# Mutating a nanobody against an archaeal phosphotyrosine protein phosphatase

The site on this archaeal phosphotyrosine protein phosphatase mixes hydrophobic side chains with acidic, basic and neutral polar groups, spread over helices, strands and loops. The chemical problem is to cover such a surface while compensating each polar group for the water it loses.

Target sequence: MKKKNVLFVCTGNINRSKTAEELFKEWERLKVKSAGIYWAAKTPLSRELIDWADIIFVMEELHNNYIANWFPDALGKVVILGIEDVYITNDPRLITILKKNVIPYLKRLLKK

Starting nanobody (VHH) sequence: EVQLVESGGGLVQAGGSLRLSCVASGIDSGLINMAWYRQPPGNERDWVATINGGVIAYADSVKGRFTVSRDNAKNTLYLQMNSLEPEDTATYYCWDNPFLIWGQGTLVTVSS

Structure prediction before any mutation:
């Protein structure tokens, strides 16, 4: 079966998007990557990553705004999770929120 | 169950205008992230415009001629198409990101 490409985006690519990547990379029908919109992010968001992704999860509206400005053709692939920058990596509260908000989208994506 | 139904397509002369509608049912959170795509005869589906949160983006080929709007009270997304050209001939599809669902499409034919 063809895997689906999932991209998680936050600002620095340290806590929220990294936690999401680690959490969902174990799903065998997915390829999962993460990126940040900050120029010095560990993995900066790029046209290559945007085009690679089948769906893009961003943590906040400001990340959606960034994509609208720099990659407007990808705006329709973006899901805004509404997860504030208040969690450290692997915080159990963050993991709970990610599972609640992301899994329904993944199930719909993989039904195809 | 979420469904999207497009309407408003038809035959129009070049330079003319049409307003497409996409009525969503089964969505109680409002129309948050929706898009218009179009598929010209014999070609792939092309992105036209997206509204996501408070941001609207357009493909370069339609910028200044097409306008997206929404009426959340009617659960309806609109595409106002002005200064239509024969190259705008296509089946127009509505897409809803949160539910990853397409409408069935409405045909627009622009005659010269």

All structures and binding effects here come from computation rather than measurement. Residues are numbered sequentially along each chain, without an antibody scheme. Each trial makes one mutation in the incumbent, the best design so far, and is judged against it.

## Trial 1: L100F

If L100F is applied to the binder, predicted binding goes up. The starting design, with leucine at this CDR3 position, cannot be placed reliably on the target, whereas the new Phe100 rests against target Ile55, Arg108 and Leu109. The larger, flat ring plausibly covers the two aliphatic side chains and the arginine's hydrocarbon stem better. The variant becomes the incumbent.

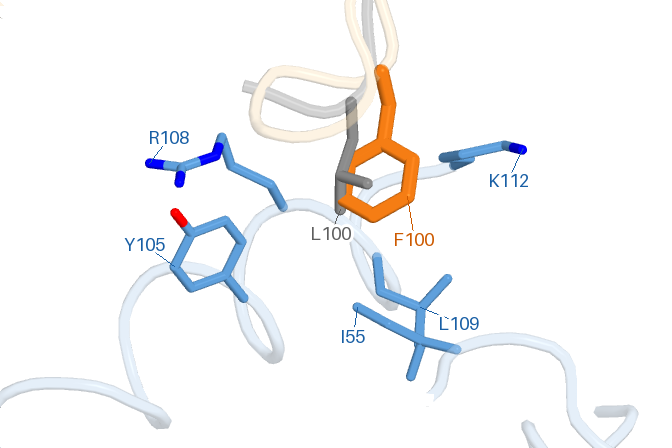
L100F is shown with the old side chain in gray, the new one in orange, and target Ile55, Tyr105, Arg108, Leu109 and Lys112 in blue. The close-ups each come from a single predicted structure, whose polar contacts are dashed; the discussion ignores those that don't recur across predictions.

## Trial 2: V55H

In the model, V55H appears to compromise binding severely. Binder Val55, in CDR2, lies against target Ala68, and with histidine there is no dependable bound arrangement. A bulkier, more polar ring may fit poorly opposite the alanine's methyl group. Valine stays.

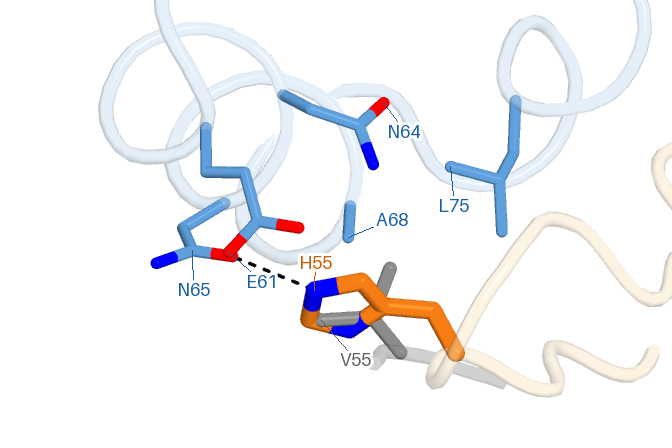
V55H is shown with target Glu61, Asn64, Asn65, Ala68 and Leu75.

## Trial 3: A57V

Flag on A57V: a possible loss of predicted affinity. In CDR2, Ala57 touches target Pro72. Valine also reaches target Ala68 and Leu75, but binder Val55 loses its own packing against Ala68. The branched side chain may gain its contacts at a neighbour's expense, and the mutation is dropped.

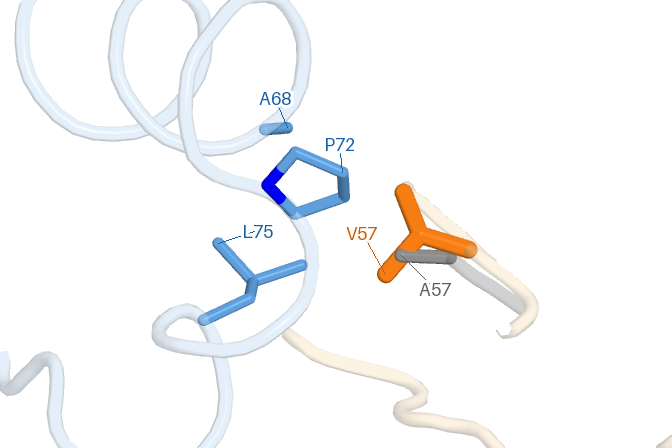
A57V is shown with target Ala68, Pro72 and Leu75.

## Trial 4: T50K

Modelled binding with T50K worsens sharply. Thr50 of CDR2 sits against target Leu75, while the lysine variant finds no convincing placement. A long, charged side chain is probably hard to accommodate where a compact one meets a leucine. The incumbent stands.

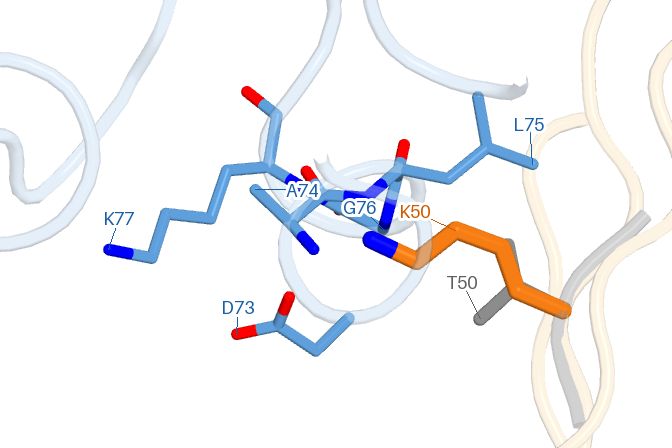
T50K, laid onto the earlier design's pose, is shown with target Asp73, Ala74, Leu75, Gly76 and Lys77.

## Trial 5: N97R

The predicted outcome of N97R for engagement of the target is a large loss. Asn97 in CDR3 hydrogen bonds to the backbone of target Gly76, and arginine leaves the binding mode uncertain. Arginine can also donate hydrogen bonds, but it is likely too long for a backbone partner so close at hand. Asn97 is retained.

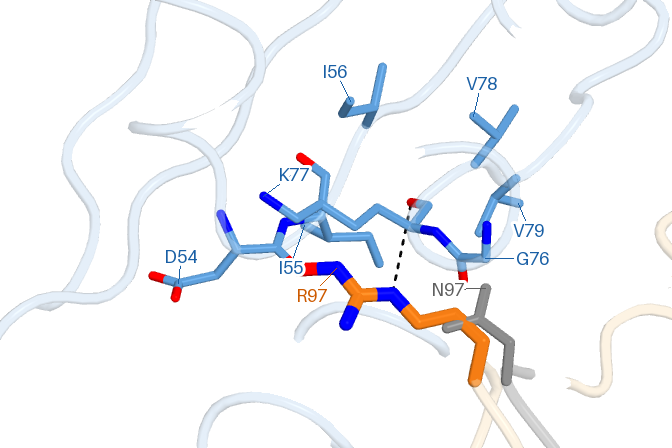
N97R is shown with target Asp54, Ile55, Ile56, Gly76, Lys77, Val78 and Val79.

## Trial 6: F99I

Of the two, the incumbent and the F99I variant, the better predicted binder is the incumbent. Either side chain at this CDR3 position lies against target Arg108, but with isoleucine, binder Phe100 no longer does. Branching near the backbone may shift the loop and disturb the adjacent ring.

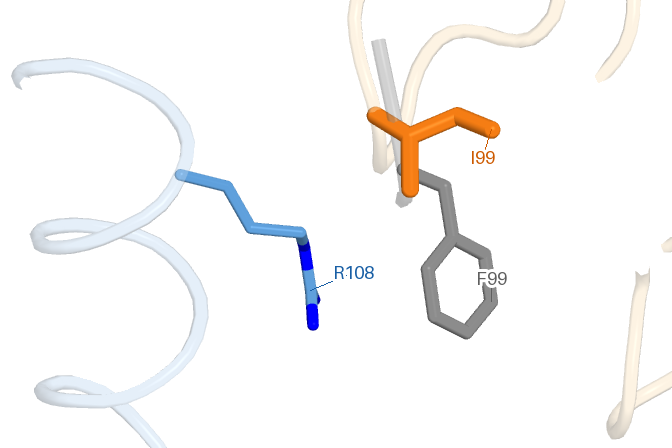
F99I is shown with target Arg108.

## Trial 7: G53F

If G53F is applied, binding is expected to stay about flat. Gly53 in CDR2 only grazes target Glu61. Phenylalanine settles against target Glu61 and Ile80, and binder Phe100 gains a backbone hydrogen bond to target Lys112. The contacts do not explain why these additions bring no benefit. The incumbent keeps glycine.

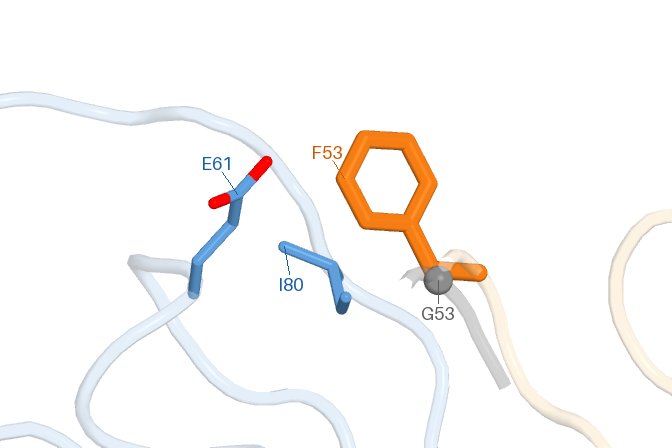
G53F is shown with target Glu61 and Ile80.

## Trial 8: F99H

As computed, F99H appears to be neutral. Histidine preserves phenylalanine's packing against target Arg108, and binder Phe100 picks up a backbone hydrogen bond to target Lys112. A smaller, more polar ring seems to serve about equally well, suggesting that strong hydrophobicity is unnecessary here. The mutation is not carried forward.

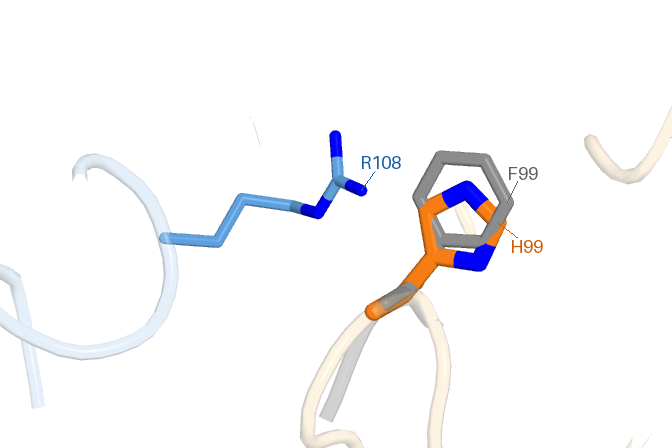
F99H is shown with target Arg108.

## Trial 9: N52L

Flag on N52L: a possible large loss of computed affinity. Asn52 in CDR2 hydrogen bonds to target Asn64 through both its backbone and its side chain. It also bonds to the backbone of target Leu75 and Val78 and leans on Leu75. The leucine variant has no trustworthy pose, presumably because a hydrocarbon of similar size cannot replace the amide's bonds. Asn52 remains.

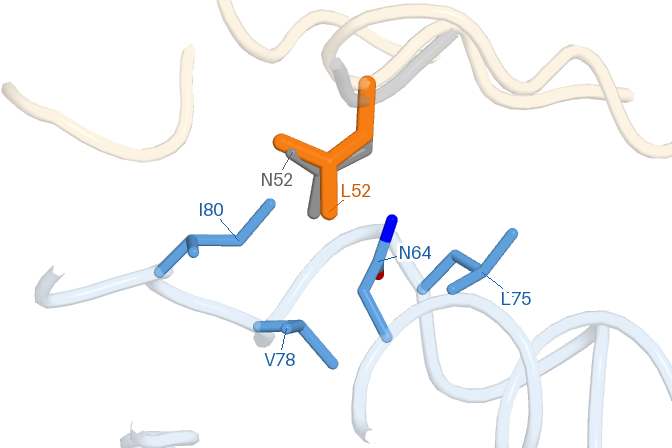
N52L is shown with target Asn64, Leu75, Val78 and Ile80.

## Trial 10: P98R

Predicted binding with P98R improves. Like proline, arginine at this CDR3 position packs against target Tyr105 and uses its backbone to hydrogen bond to target Arg108. Elsewhere, binder Asn52 loses a hydrogen bond to target Asn64, and binder Val55 eases off target Ala68. These contacts do not account for the gain, although a longer side chain or freer backbone might suit the tyrosine better. The variant becomes the incumbent, carrying L100F and P98R.

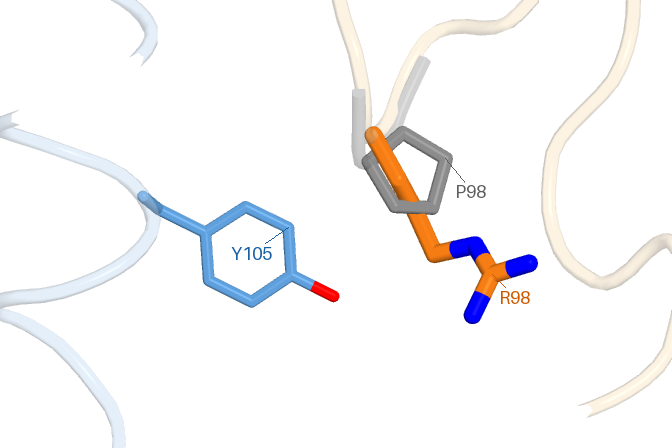
P98R is shown with target Tyr105.

## Trial 11: T50D

The computed outcome of T50D for target engagement is a heavy loss. Binder Thr50 contacts target Leu75, and with aspartate the model cannot settle on a complex. Both charges now fare badly here, which suggests that the difficulty lies in burying a charge of either sign beside the leucine. Threonine is kept.

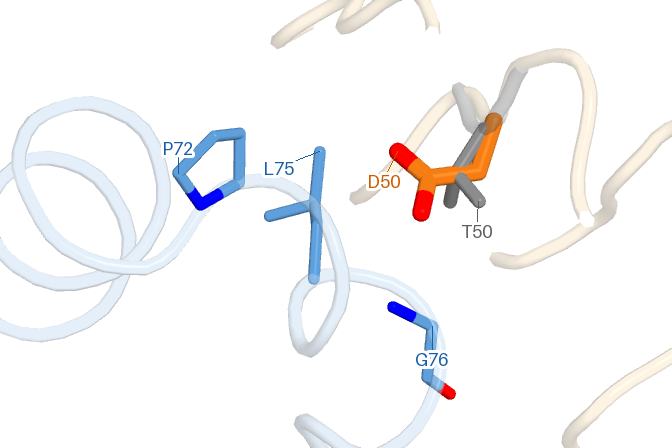
T50D, laid onto the earlier design's pose, is shown with target Pro72, Leu75 and Gly76.

## Trial 12: N52G

Between the incumbent and the N52G variant, the better modelled binder is the incumbent, by a wide margin. Binder Asn52 still touches target Leu75 and hydrogen bonds to the backbone of Leu75 and Val78. Glycine removes the side chain, and no reliable placement remains. Together with N52L, this points to a need for the amide itself.

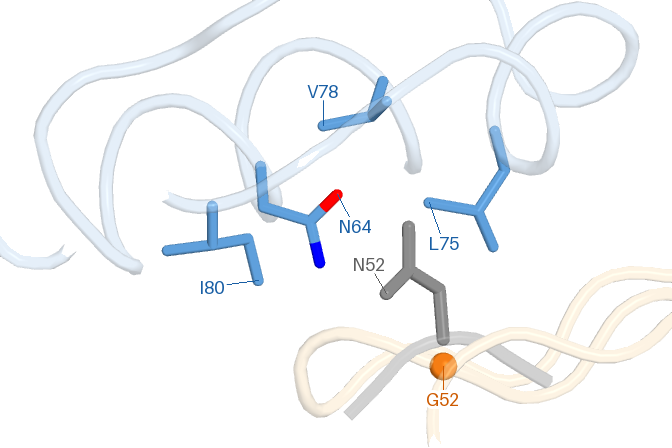
N52G, laid onto the earlier design's pose, is shown with target Asn64, Leu75, Val78 and Ile80.

## Trial 13: G54Y

If G54Y is applied, predicted binding goes down steeply. Gly54 in CDR2 brushes target Glu61, while tyrosine finds no consistent partner. Binder Asn52 regains its bond to target Asn64, and binder Asn97 adds packing against target Lys77 and a bond to the Val78 backbone. However, binder Asn33 loses its bond to the backbone of target Gly76.

This exchange does not readily explain so large a drop. The loop may need a backbone shape that favors glycine, which the incumbent retains.

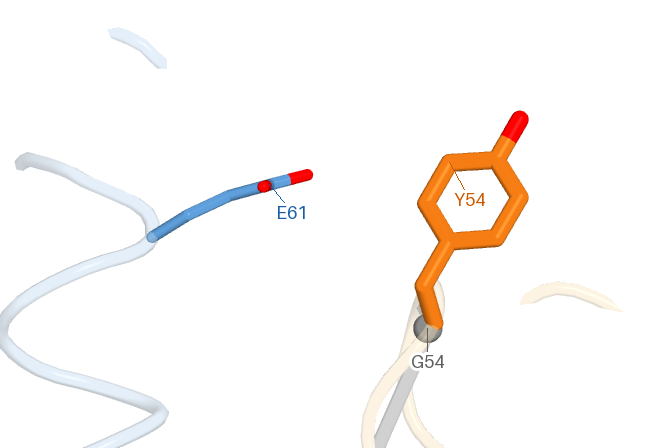
G54Y is shown with target Glu61.

## Trial 14: N33D

By prediction, N33D appears to compromise binding badly. Asn33 in CDR1 hydrogen bonds to the backbone of target Gly76 and Val78, and the aspartate variant has no well-defined pose. Aspartate keeps the shape but trades a hydrogen bond donor for a negative charge, probably a poor match for backbone carbonyls. The mutation is set aside.

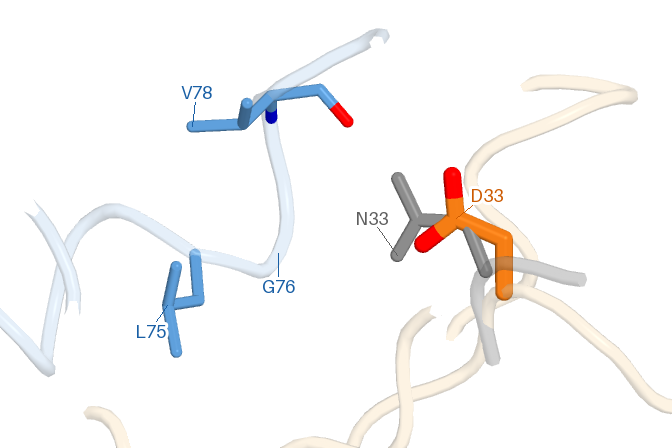
N33D is shown with target Leu75, Gly76 and Val78.

## Trial 15: F99Q

Flag on F99Q: possibly no change in predicted affinity. Glutamine only skims target Arg108, where phenylalanine packs against it, but binder Arg98 gains a hydrogen bond to target Tyr105. The new bond may offset the lighter contact. The incumbent keeps Phe99.

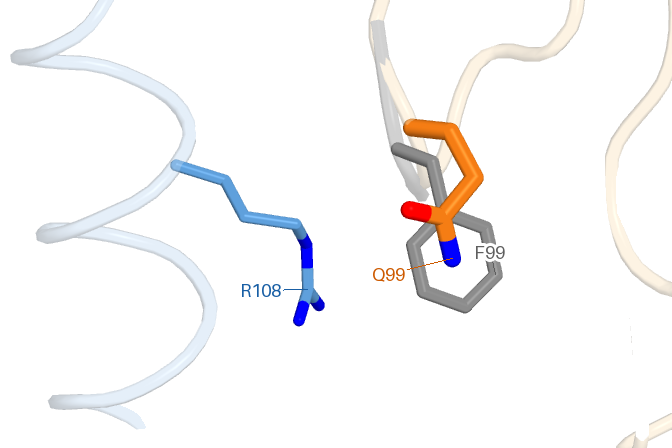
F99Q is shown with target Arg108.

## Trial 16: V55P

Computed binding with V55P improves greatly. In the incumbent, Val55 makes only glancing contact with target Glu61, Asn64, Asn65, Ala68 and Leu75, and proline brushes just Glu61 and Asn65. The larger changes lie elsewhere. Binder framework residue Trp47 gains packing against target Leu75, binder Thr50 bonds to the backbone of target Gly76, and binder Asn52 recovers its bond to target Asn64. In return, Asn52 gives up both its contacts with Leu75, and binder Asn33 loses its bond to Gly76.

Proline restricts the backbone, so it may hold CDR2 in a more favorable shape without the bulk of histidine. V55P joins L100F and P98R in the incumbent.

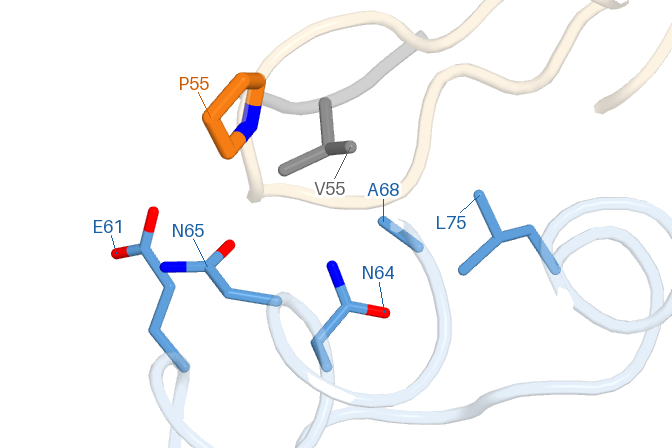
V55P is shown with target Glu61, Asn64, Asn65, Ala68 and Leu75.

## Trial 17: F100D

The modelled outcome of F100D for engagement of the target is a major loss. Binder Phe100 now nestles among target Ile55, Tyr105, Arg108, Leu109 and Lys112, while aspartate yields no credible complex. Despite its two basic residues, this patch apparently needs nonpolar coverage more than an opposite charge. Phe100 stays.

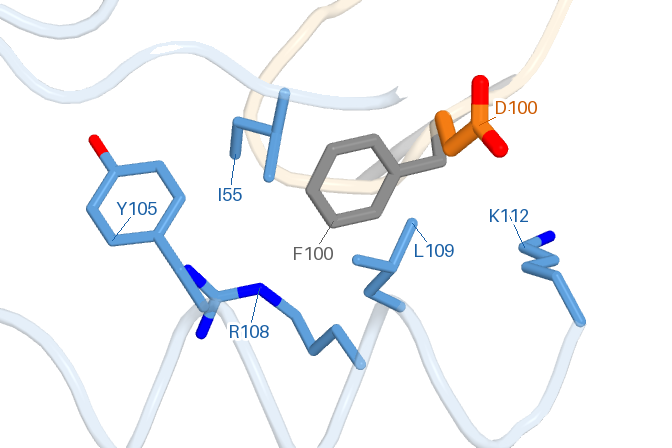
F100D, laid onto the earlier design's pose, is shown with target Ile55, Tyr105, Arg108, Leu109 and Lys112.

## Trial 18: F99S

Of the incumbent and the F99S variant, the incumbent is predicted to bind far better. Phenylalanine's packing against target Arg108 gives way to faint contact with Arg108 and Lys112, and binder Asn33 and Asn97 both lose their bonds to the backbone of target Val78. Glutamine is tolerated in an earlier incumbent with similarly light contact, so the damage may come from this wider loosening.

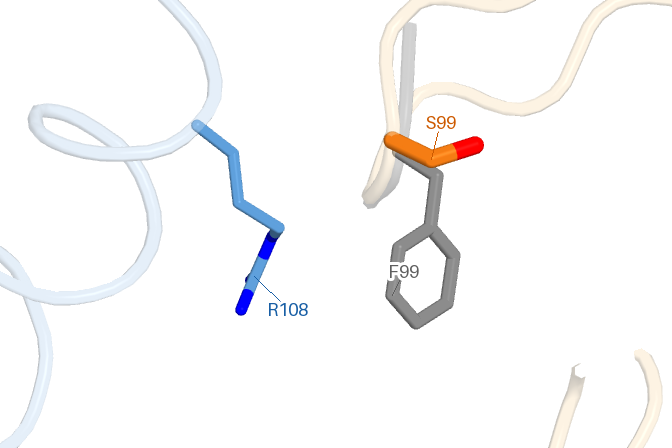
F99S is shown with target Arg108.

## Trial 19: F100L

If F100L is applied, expected binding falls a long way. Restoring the starting leucine removes the ring that lies among target Ile55, Tyr105, Arg108, Leu109 and Lys112, and the pose again becomes uncertain, even with P98R and V55P present. Hydrophobicity alone seems insufficient without the ring's size and shape. The incumbent is unchanged.

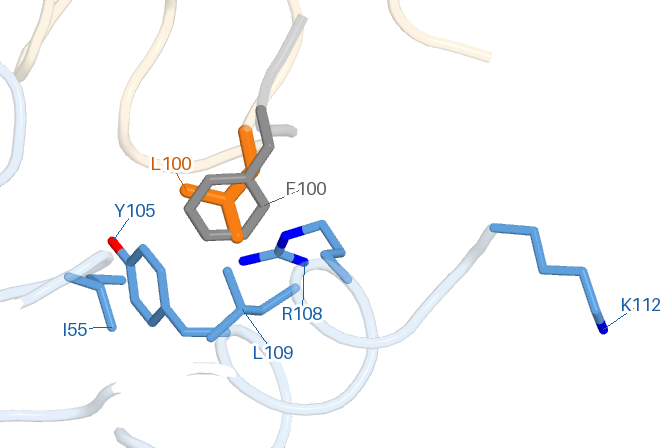
F100L is shown with target Ile55, Tyr105, Arg108, Leu109 and Lys112.

## The design with V55P, P98R and L100F

The best design overall carries V55P, P98R and L100F. It is predicted to bind far better than the starting nanobody, and its interface is modelled with confidence.

Final sequence: EVQLVESGGGLVQAGGSLRLSCVASGIDSGLINMAWYRQPPGNERDWVATINGGPIAYADSVKGRFTVSRDNAKNTLYLQMNSLEPEDTATYYCWDNRFFIWGQGTLVTVSS

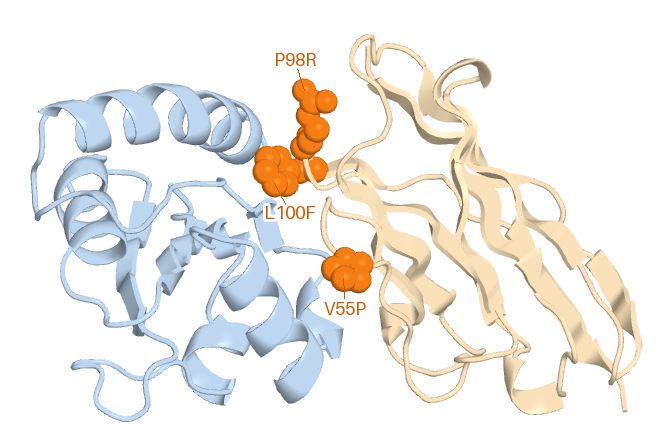
The whole final complex is shown with the target in pale blue, the binder in pale orange, and the V55P, P98R and L100F side chains as orange spheres.

## What this target wants from a binder

The predictions favor an aromatic ring at binder position 100, covering the target patch of Ile55, Tyr105, Arg108, Leu109 and Lys112. Next to it, Phe99 rests on target Arg108, and histidine or glutamine does about as well. Arginine is preferred to proline at binder position 98, against target Tyr105, even though it brings a like charge close to Arg108.

They also favor neutral hydrogen bonding groups facing the target backbone. In the final model, binder Thr50, Trp95 and Asn97 bond to target Gly76, and binder Asn33 and Asn97 bond to target Val78. Nearby, binder Asn52 pairs with target Asn64, and binder Trp47 covers target Pro72, Asp73 and Leu75. CDR2 does best with compact Gly54, Pro55 and Ala57, perhaps for reasons of loop shape.

The changes to avoid, on these predictions, are a charge at binder position 33, 50 or 97, loss of the amide at 52, a bulky aromatic at 54 or 55, valine at 57, isoleucine or serine at 99, and leucine or aspartate at 100. Extra contacts alone, as at 53 and 57, do not ensure better predicted binding.